# Mutations in a minibinder against a Hexamita inflata hydrolase

The target was a P-loop containing nucleoside triphosphate hydrolase from Hexamita inflata, possibly a single domain of it.

Target sequence: MRTQINLTIMGSQNSNKNVILQDFVQNYNLNAEPIQQFNILKIIKDIPIMFQINYIETNFEHIDTFKTVMSESNVVIICFDSSQQETVDKVQYYIPLLKMTKQQILIVDTSSSFQQQNVQFVLYVKELLEEFQIQTIEKQNIVEKIVEYNLK

Starting binder: MEELIKRARELLENPTKEGFPEIARIIWALAKAYMKIEDEGLETEETKKTMENLGYGFMEYLHKVENQ

Here is the predicted structure of the unmutated complex.
């Protein structure tokens, strides 16, 4: 029996989503397409897991395609970079959407270090997450954390 | 909640930068109300479908406004 996790990685253009993708795919080329797919087999704790990944830019010109991708996803990761205000501001619009469509949401700060964080932006996102009962994960070991959440 | 749904549908048909603060506020309020309905076990298929349509409609609105 093969375990599969359908994962969507999304966030604004400056959210450094590629930082999360790099934990799954070693050699990849990103293009200008609004949605890009990756299929990666990984062995996690001796379990072979197929990750079907949709990597989404914020441009939703084709809403029907976006709906299809979202309906197939087991988990959606929303990326923001706490050093970049515009990526933080966009989180407030994605959260209600994903709650209204009943998606499992994980929020990840892609910033490189605590020293680069804007504390007020971190607190703002924290308040939003508490209000909507949304789970956070830290970017370290994100592949193992996603597997743990989805195999329970 | 019915009044907010009706107003949201009206705004979604004519996406404008001027209407964005209002639709964003309404979607936020509806998402919070929907969480409460779900927590209380009162969800119907009609409510579920209505919220999905409004959520995706809001994303389409956001995209159109950002590209103006």

Binding was never measured; all structures and outcomes here are computed predictions.

## Round 1: p.Phe20Trp/p.Met51Arg/p.Leu62Lys

Binder Phe20 and Leu62 lay against target Tyr93, and binder Met51 against target Met100. With these mutations, predicted binding dropped, and the starting binder remained the working design. Trp20 and Lys62 still met Tyr93, while Arg51 hydrogen-bonded to the Met100 backbone and reached target Lys102. Positive charge beside that lysine, or in place of a nonpolar leucine, may have outweighed the new bond.

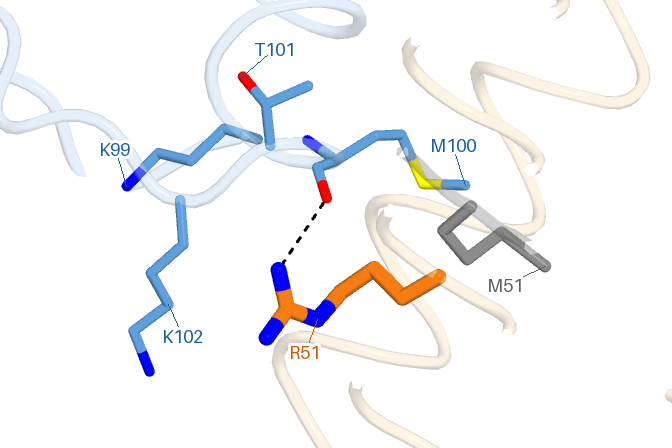
p.Met51Arg with target Met100 and Lys102; close-ups show the old side chain in gray, the new one in orange and target residues in blue. Throughout, dashed lines are the polar contacts of just the one model drawn; the discussion ignores those that don't recur across predictions.

## Round 2: p.Lys32Leu/p.Glu43Asp/p.Glu66Ala

Binder Lys32, Glu43 and Glu66 formed salt bridges with target Glu131, Lys102 and Lys90, respectively. Judged against the working design, the variant's predicted hold was far looser, and it was dropped. No reliable complex emerged. Leucine and alanine cannot form salt bridges, and aspartate has a shorter reach, so lost charge pairing was a plausible cause.

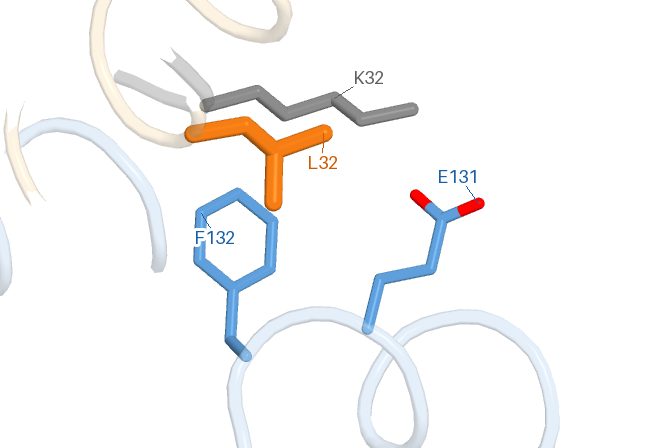
p.Lys32Leu with target Glu131 and Phe132.

## Round 3: p.Tyr56Asp/p.Glu60Asp/p.Leu62Phe

Binder Tyr56 covered target Phe66, Lys67, Met70 and Thr101, while binder Glu60 touched target Ile63 and binder Leu62 met target Tyr93. Modelled binding was severely impaired, and the mutations were discarded. The binder's position became uncertain. Replacing an aromatic ring with a small acid on a partly hydrophobic patch was the likeliest fault.

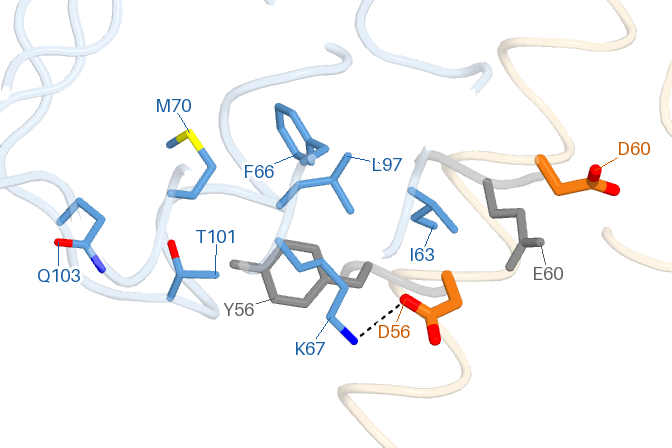
p.Tyr56Asp and p.Glu60Asp with target Ile63, Phe66, Lys67 and Met70.

## Round 4: p.Leu54Phe/p.Met59Glu/p.Leu62Glu

In the binder's third helix, Leu54 grazed target Met100, Met59 rested on target Tyr94 and Leu97, and Leu62 adjoined target Tyr93. In predicted binding, the variant was a large step backward and was not kept. It could not be placed reliably, perhaps because the glutamates would have to shed water to sit against nonpolar side chains.

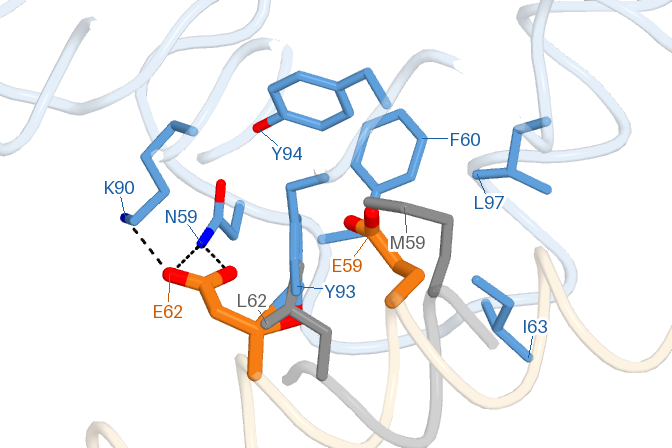
p.Met59Glu and p.Leu62Glu with target Tyr93, Tyr94 and Leu97.

## Round 5: p.Glu60Gln/p.His63Asn/p.Glu66Arg

Binder Glu60 touched target Ile63, binder His63 hydrogen-bonded to the backbone of target Phe60, and binder Glu66 paired with target Lys90. The computed verdict was worsened binding, so the working design stood. Gln60 still met Ile63, and Asn63 touched Phe60 without the hydrogen bond. Arg66 sat close to Lys90, probably turning attraction into repulsion.

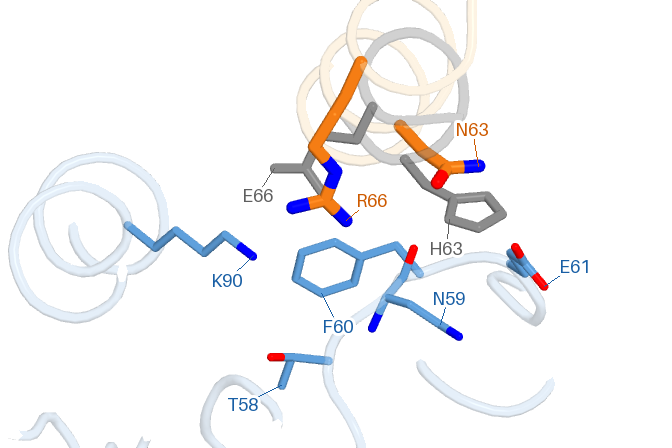
p.His63Asn and p.Glu66Arg with target Phe60, Glu61 and Lys90.

## Round 6: p.Glu38Gln/p.Lys48Glu/p.His63Asn

Binder Glu38 formed a salt bridge with target Lys102, binder Lys48 had no consistent partner, and binder His63 contacted target Phe60 and Glu61. Binding rose sharply, according to the model, and this variant became the working design.

Gln38 only brushed Lys102, but Glu48, in the third helix, now lay along that lysine and formed a salt bridge with it. Asn63 retained the hydrogen bond to the Phe60 backbone, and binder Phe58 gained contact with target Leu97. The charge reversal at position 48 may have supplied a better-placed partner for Lys102, although no variant isolated it.

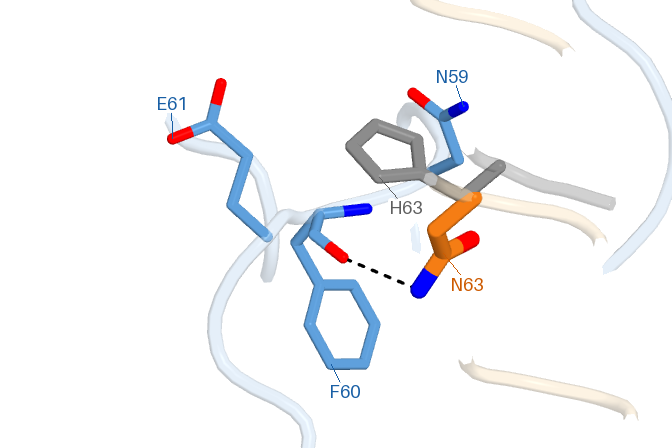
p.His63Asn with target Asn59, Phe60 and Glu61.

## Round 7: p.Ala31Phe/p.Glu60Met/p.Asn63Pro

Binder Ala31 nestled against target Pro96 and Met100, binder Glu60 met target Ile63, and binder Asn63 bonded to the backbone of target Phe60. The variant's predicted hold was much looser than the working design's, and it was set aside. No dependable binding mode was found. Phenylalanine probably overfilled the alanine's space, while proline cannot donate a hydrogen bond and tends to disrupt helices.

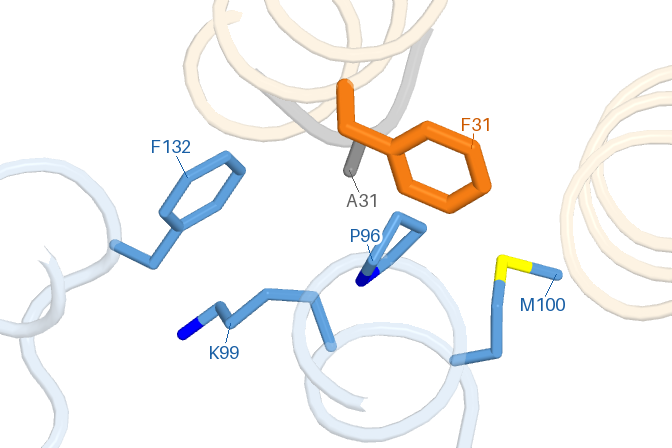
p.Ala31Phe with target Pro96, Met100 and Phe132.

## Round 8: p.Ala31Tyr/p.Tyr34Phe/p.Glu66Lys

Binder Ala31 faced target Pro96 and Met100, binder Tyr34 lay over target Met100 and Lys102, and binder Glu66 paired with target Lys90. Predicted binding was greatly impaired, and the mutations were rejected. The complex was again poorly defined. Crowding at position 31 and like charge facing Lys90 could each have contributed.

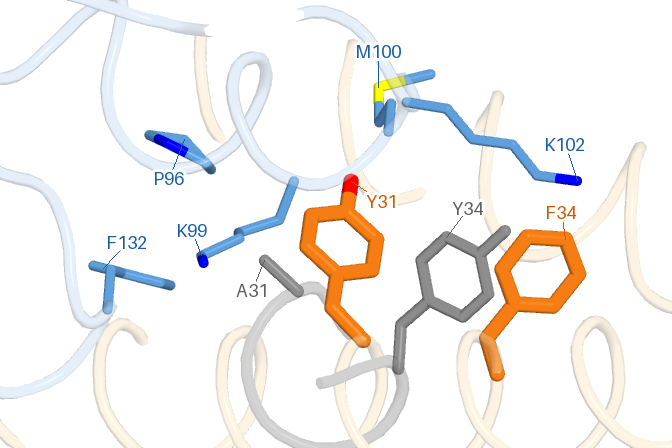
p.Ala31Tyr and p.Tyr34Phe with target Pro96, Met100 and Lys102.

## Round 9: p.Phe20Met/p.Lys32Arg/p.Leu62Val

Binder Phe20 and Leu62 both touched target Tyr93; binder Lys32 engaged target Glu131 through a salt bridge and a backbone hydrogen bond. In modelled binding, the variant fell far behind the working design and was abandoned. Arg32 kept the bridge but lost the hydrogen bond, and binder Leu30 left target Met100. Met20 and Val62 still reached Tyr93 but may have covered its ring less well.

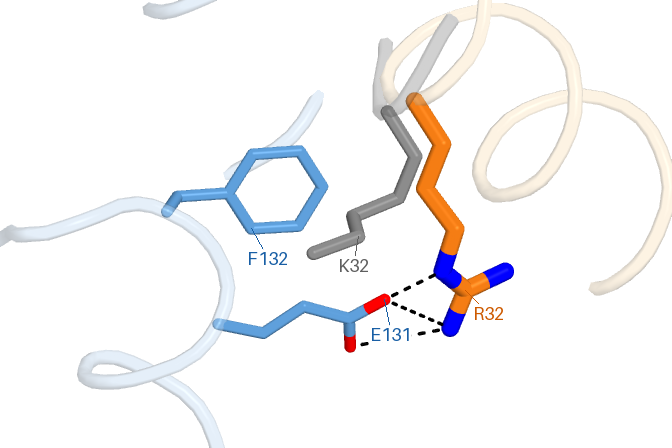
p.Lys32Arg with target Glu131 and Phe132.

## Round 10: p.Ile27Phe/p.Asn63His/p.Glu66Ser

Binder Ile27 contacted target Pro96 and Met100, binder Asn63 bonded to the backbone of target Phe60, and binder Glu66 paired with target Lys90. The computed verdict was much worsened binding, leaving the working design unchanged. His63 preserved the hydrogen bond, but Ser66 had no lasting partner and Phe27 lost Pro96. Binder Ala24 and Ala31 also lost target Tyr93 and Met100, respectively, suggesting that the bulkier ring displaced the second helix.

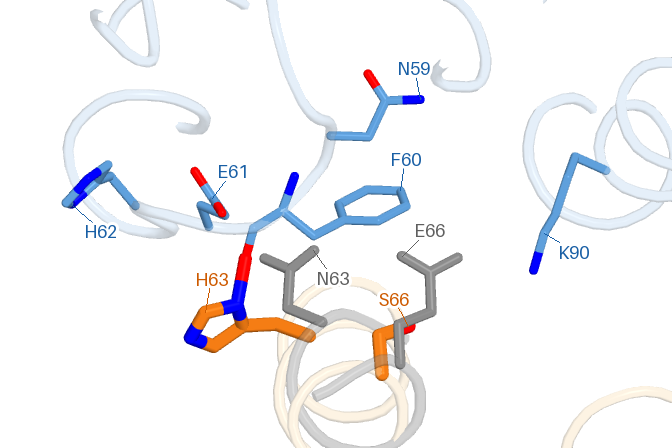
p.Asn63His and p.Glu66Ser with target Phe60, Glu61 and Lys90.

## Round 11: p.Ala31Val/p.Tyr34Arg/p.Glu60Asp

Binder Ala31 touched target Pro96 and Met100, binder Tyr34 touched target Met100 and Lys102, and binder Glu60 touched target Ile63. Predicted binding dropped steeply, and nothing was carried forward. Val31 additionally reached target Lys99 and Phe132, Arg34 left Lys102 and bonded to the Lys99 backbone, and Asp60 stayed on Ile63. Binder Ala24 and Leu30 lost target Tyr93 and Met100, respectively, so the new contacts may have come at the cost of a shifted helix.

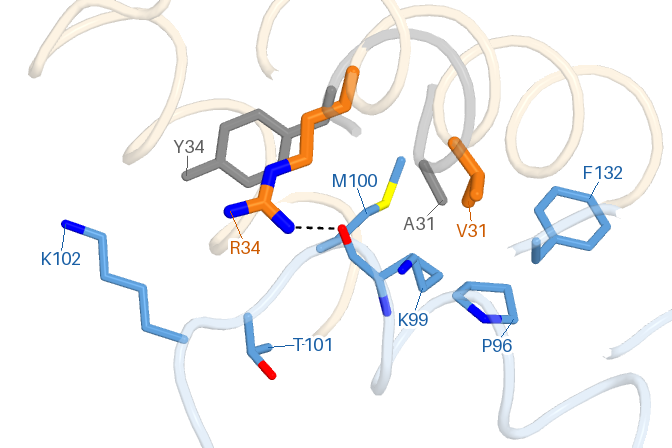
p.Ala31Val and p.Tyr34Arg with target Pro96, Lys99, Met100 and Lys102.

## Round 12: p.Trp28Arg/p.Glu52Thr/p.Glu60Lys

Binder Trp28 rested on target Leu128 and Phe132, binder Glu52 skimmed target Met100 and Thr101, and binder Glu60 met target Ile63. The variant's predicted hold was firmer, and it became the working design.

Arg28 lay against target Pro96 and Phe132 and formed a salt bridge with target Glu131, although binder Lys32 lost its hydrogen bond to that residue's backbone. Thr52 and Lys60 made only marginal contact. Arginine, with a hydrocarbon stem and a charged tip, plausibly suited a nonpolar patch bordered by an acid, but it was not tested alone.

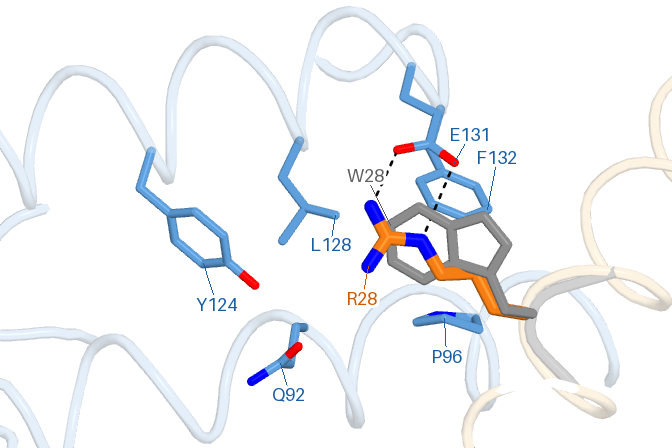
p.Trp28Arg with target Pro96, Leu128, Glu131 and Phe132.

## Round 13: p.Phe20Tyr/p.Lys32Phe/p.Phe58Tyr

Binder Phe20 and Phe58 lay against target Tyr93, with Phe58 also on target Leu97, and binder Lys32 paired with target Glu131. Modelled binding was heavily impaired, and the variant was dropped. Its placement was unresolved. Phe32 could not form the salt bridge, and the added hydroxyls may have been poorly accommodated in hydrophobic surroundings.

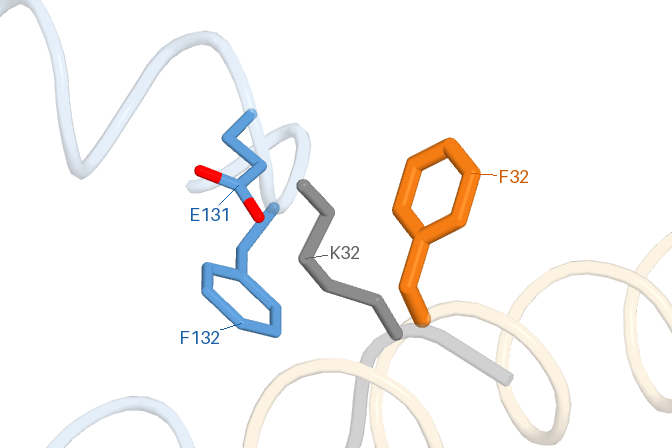
p.Lys32Phe with target Glu131 and Phe132.

## Round 14: p.Tyr34Phe/p.Glu48Gln/p.Leu62Ile

Binder Tyr34 covered target Met100 and Lys102, binder Glu48 paired with Lys102, and binder Leu62 met target Tyr93. In predicted binding, this was a major step backward, and the working design was retained. Phe34 kept the same neighbours, but Ile62 scarcely reached Tyr93. Gln48 gained a hydrogen bond to the Met100 backbone and lost the salt bridge, consistent with a need for negative charge there.

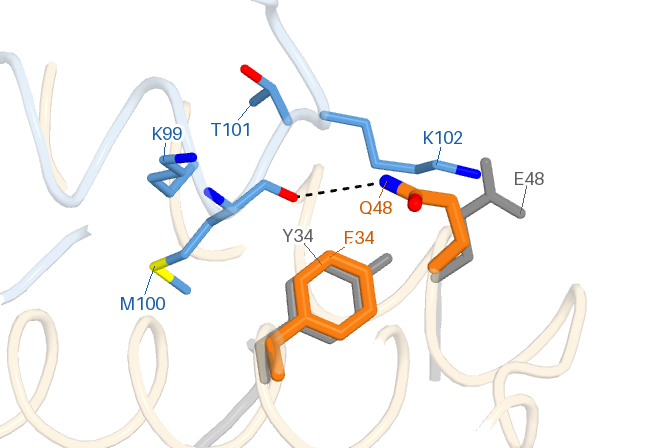
p.Tyr34Phe and p.Glu48Gln with target Met100 and Lys102.

## Round 15: p.Ala31Ser/p.Met51Phe/p.Phe58Leu

Binder Ala31 and Met51 both contacted target Met100, and binder Phe58 spanned target Tyr93 and Leu97. The computed verdict was far weaker binding, and the mutations were discarded. Ser31 hydrogen-bonded to the backbone of target Pro96, but Phe51 only grazed Met100, Leu58 traded Tyr93 for Met100, and binder Ile27 lost Met100. Poorer hydrophobic packing probably outweighed the added bond.

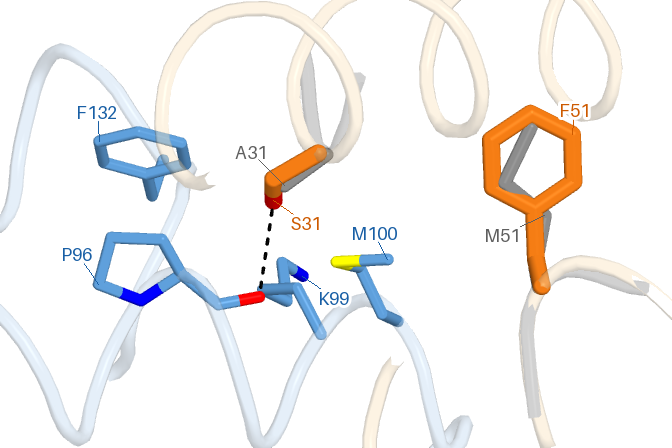
p.Ala31Ser and p.Met51Phe with target Pro96 and Met100.

## Round 16: p.Lys32Thr/p.Gly55Met/p.Asn67Ser

Binder Lys32 paired with target Glu131, binder Gly55 lay just within reach of target Leu97, Met100 and Thr101, and binder Asn67 brushed target Asn59. Binding fell sharply in the model, and the variant was not adopted. No credible complex formed. Threonine could not supply the salt bridge, and methionine may have lacked room where glycine had let the helix approach closely.

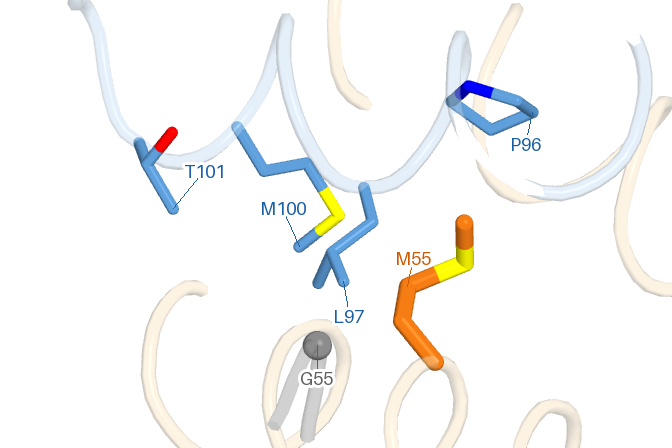
p.Gly55Met with target Leu97, Met100 and Thr101.

## The final design and what the predictions favor

The best design combined p.Glu38Gln/p.Lys48Glu/p.His63Asn from round 6 with p.Trp28Arg/p.Glu52Thr/p.Glu60Lys from round 12. Its predicted binding was far better than the starting binder's, and its interface was modelled with confidence.

Final binder: MEELIKRARELLENPTKEGFPEIARIIRALAKAYMKIQDEGLETEETEKTMTNLGYGFMKYLNKVENQ

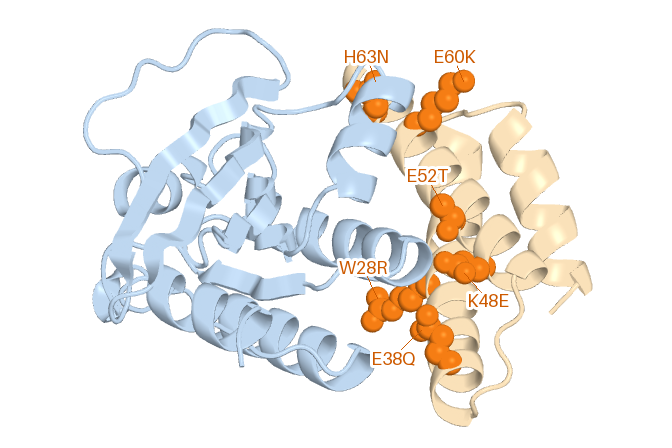
The final complex, with the target in pale blue, the binder in pale orange and side chains that differ from the start as orange spheres.

Because mutations came in groups, the preferences at single positions remain inferences. The predictions favored close, largely hydrophobic cover of the target helix bearing Tyr93, Pro96, Leu97 and Met100. Binder Phe20, Ala24, Phe58 and Leu62 covered Tyr93, while Ile27, Leu30, Ala31, Tyr34, Met51 and Leu54 surrounded Met100. Binder Tyr56 and Met59 extended this surface to target Phe66.

Around that core, the predictions favored complementary charges: binder Arg28 and Lys32 for target Glu131, binder Glu43 and Glu48 for target Lys102, and binder Glu66 for target Lys90. At binder position 63, either asparagine or histidine could hydrogen-bond to the backbone of target Phe60.

The predictions argued against enlarging binder Ala31 or Gly55, placing acids at hydrophobic binder positions 56, 59 and 62, and setting positive charge opposite target Lys90 or Lys102. Even conservative replacements of binder Phe20, Lys32 and Leu62 appeared only in poorer variants, and a new hydrogen bond did not appear to compensate for lost packing or a lost salt bridge.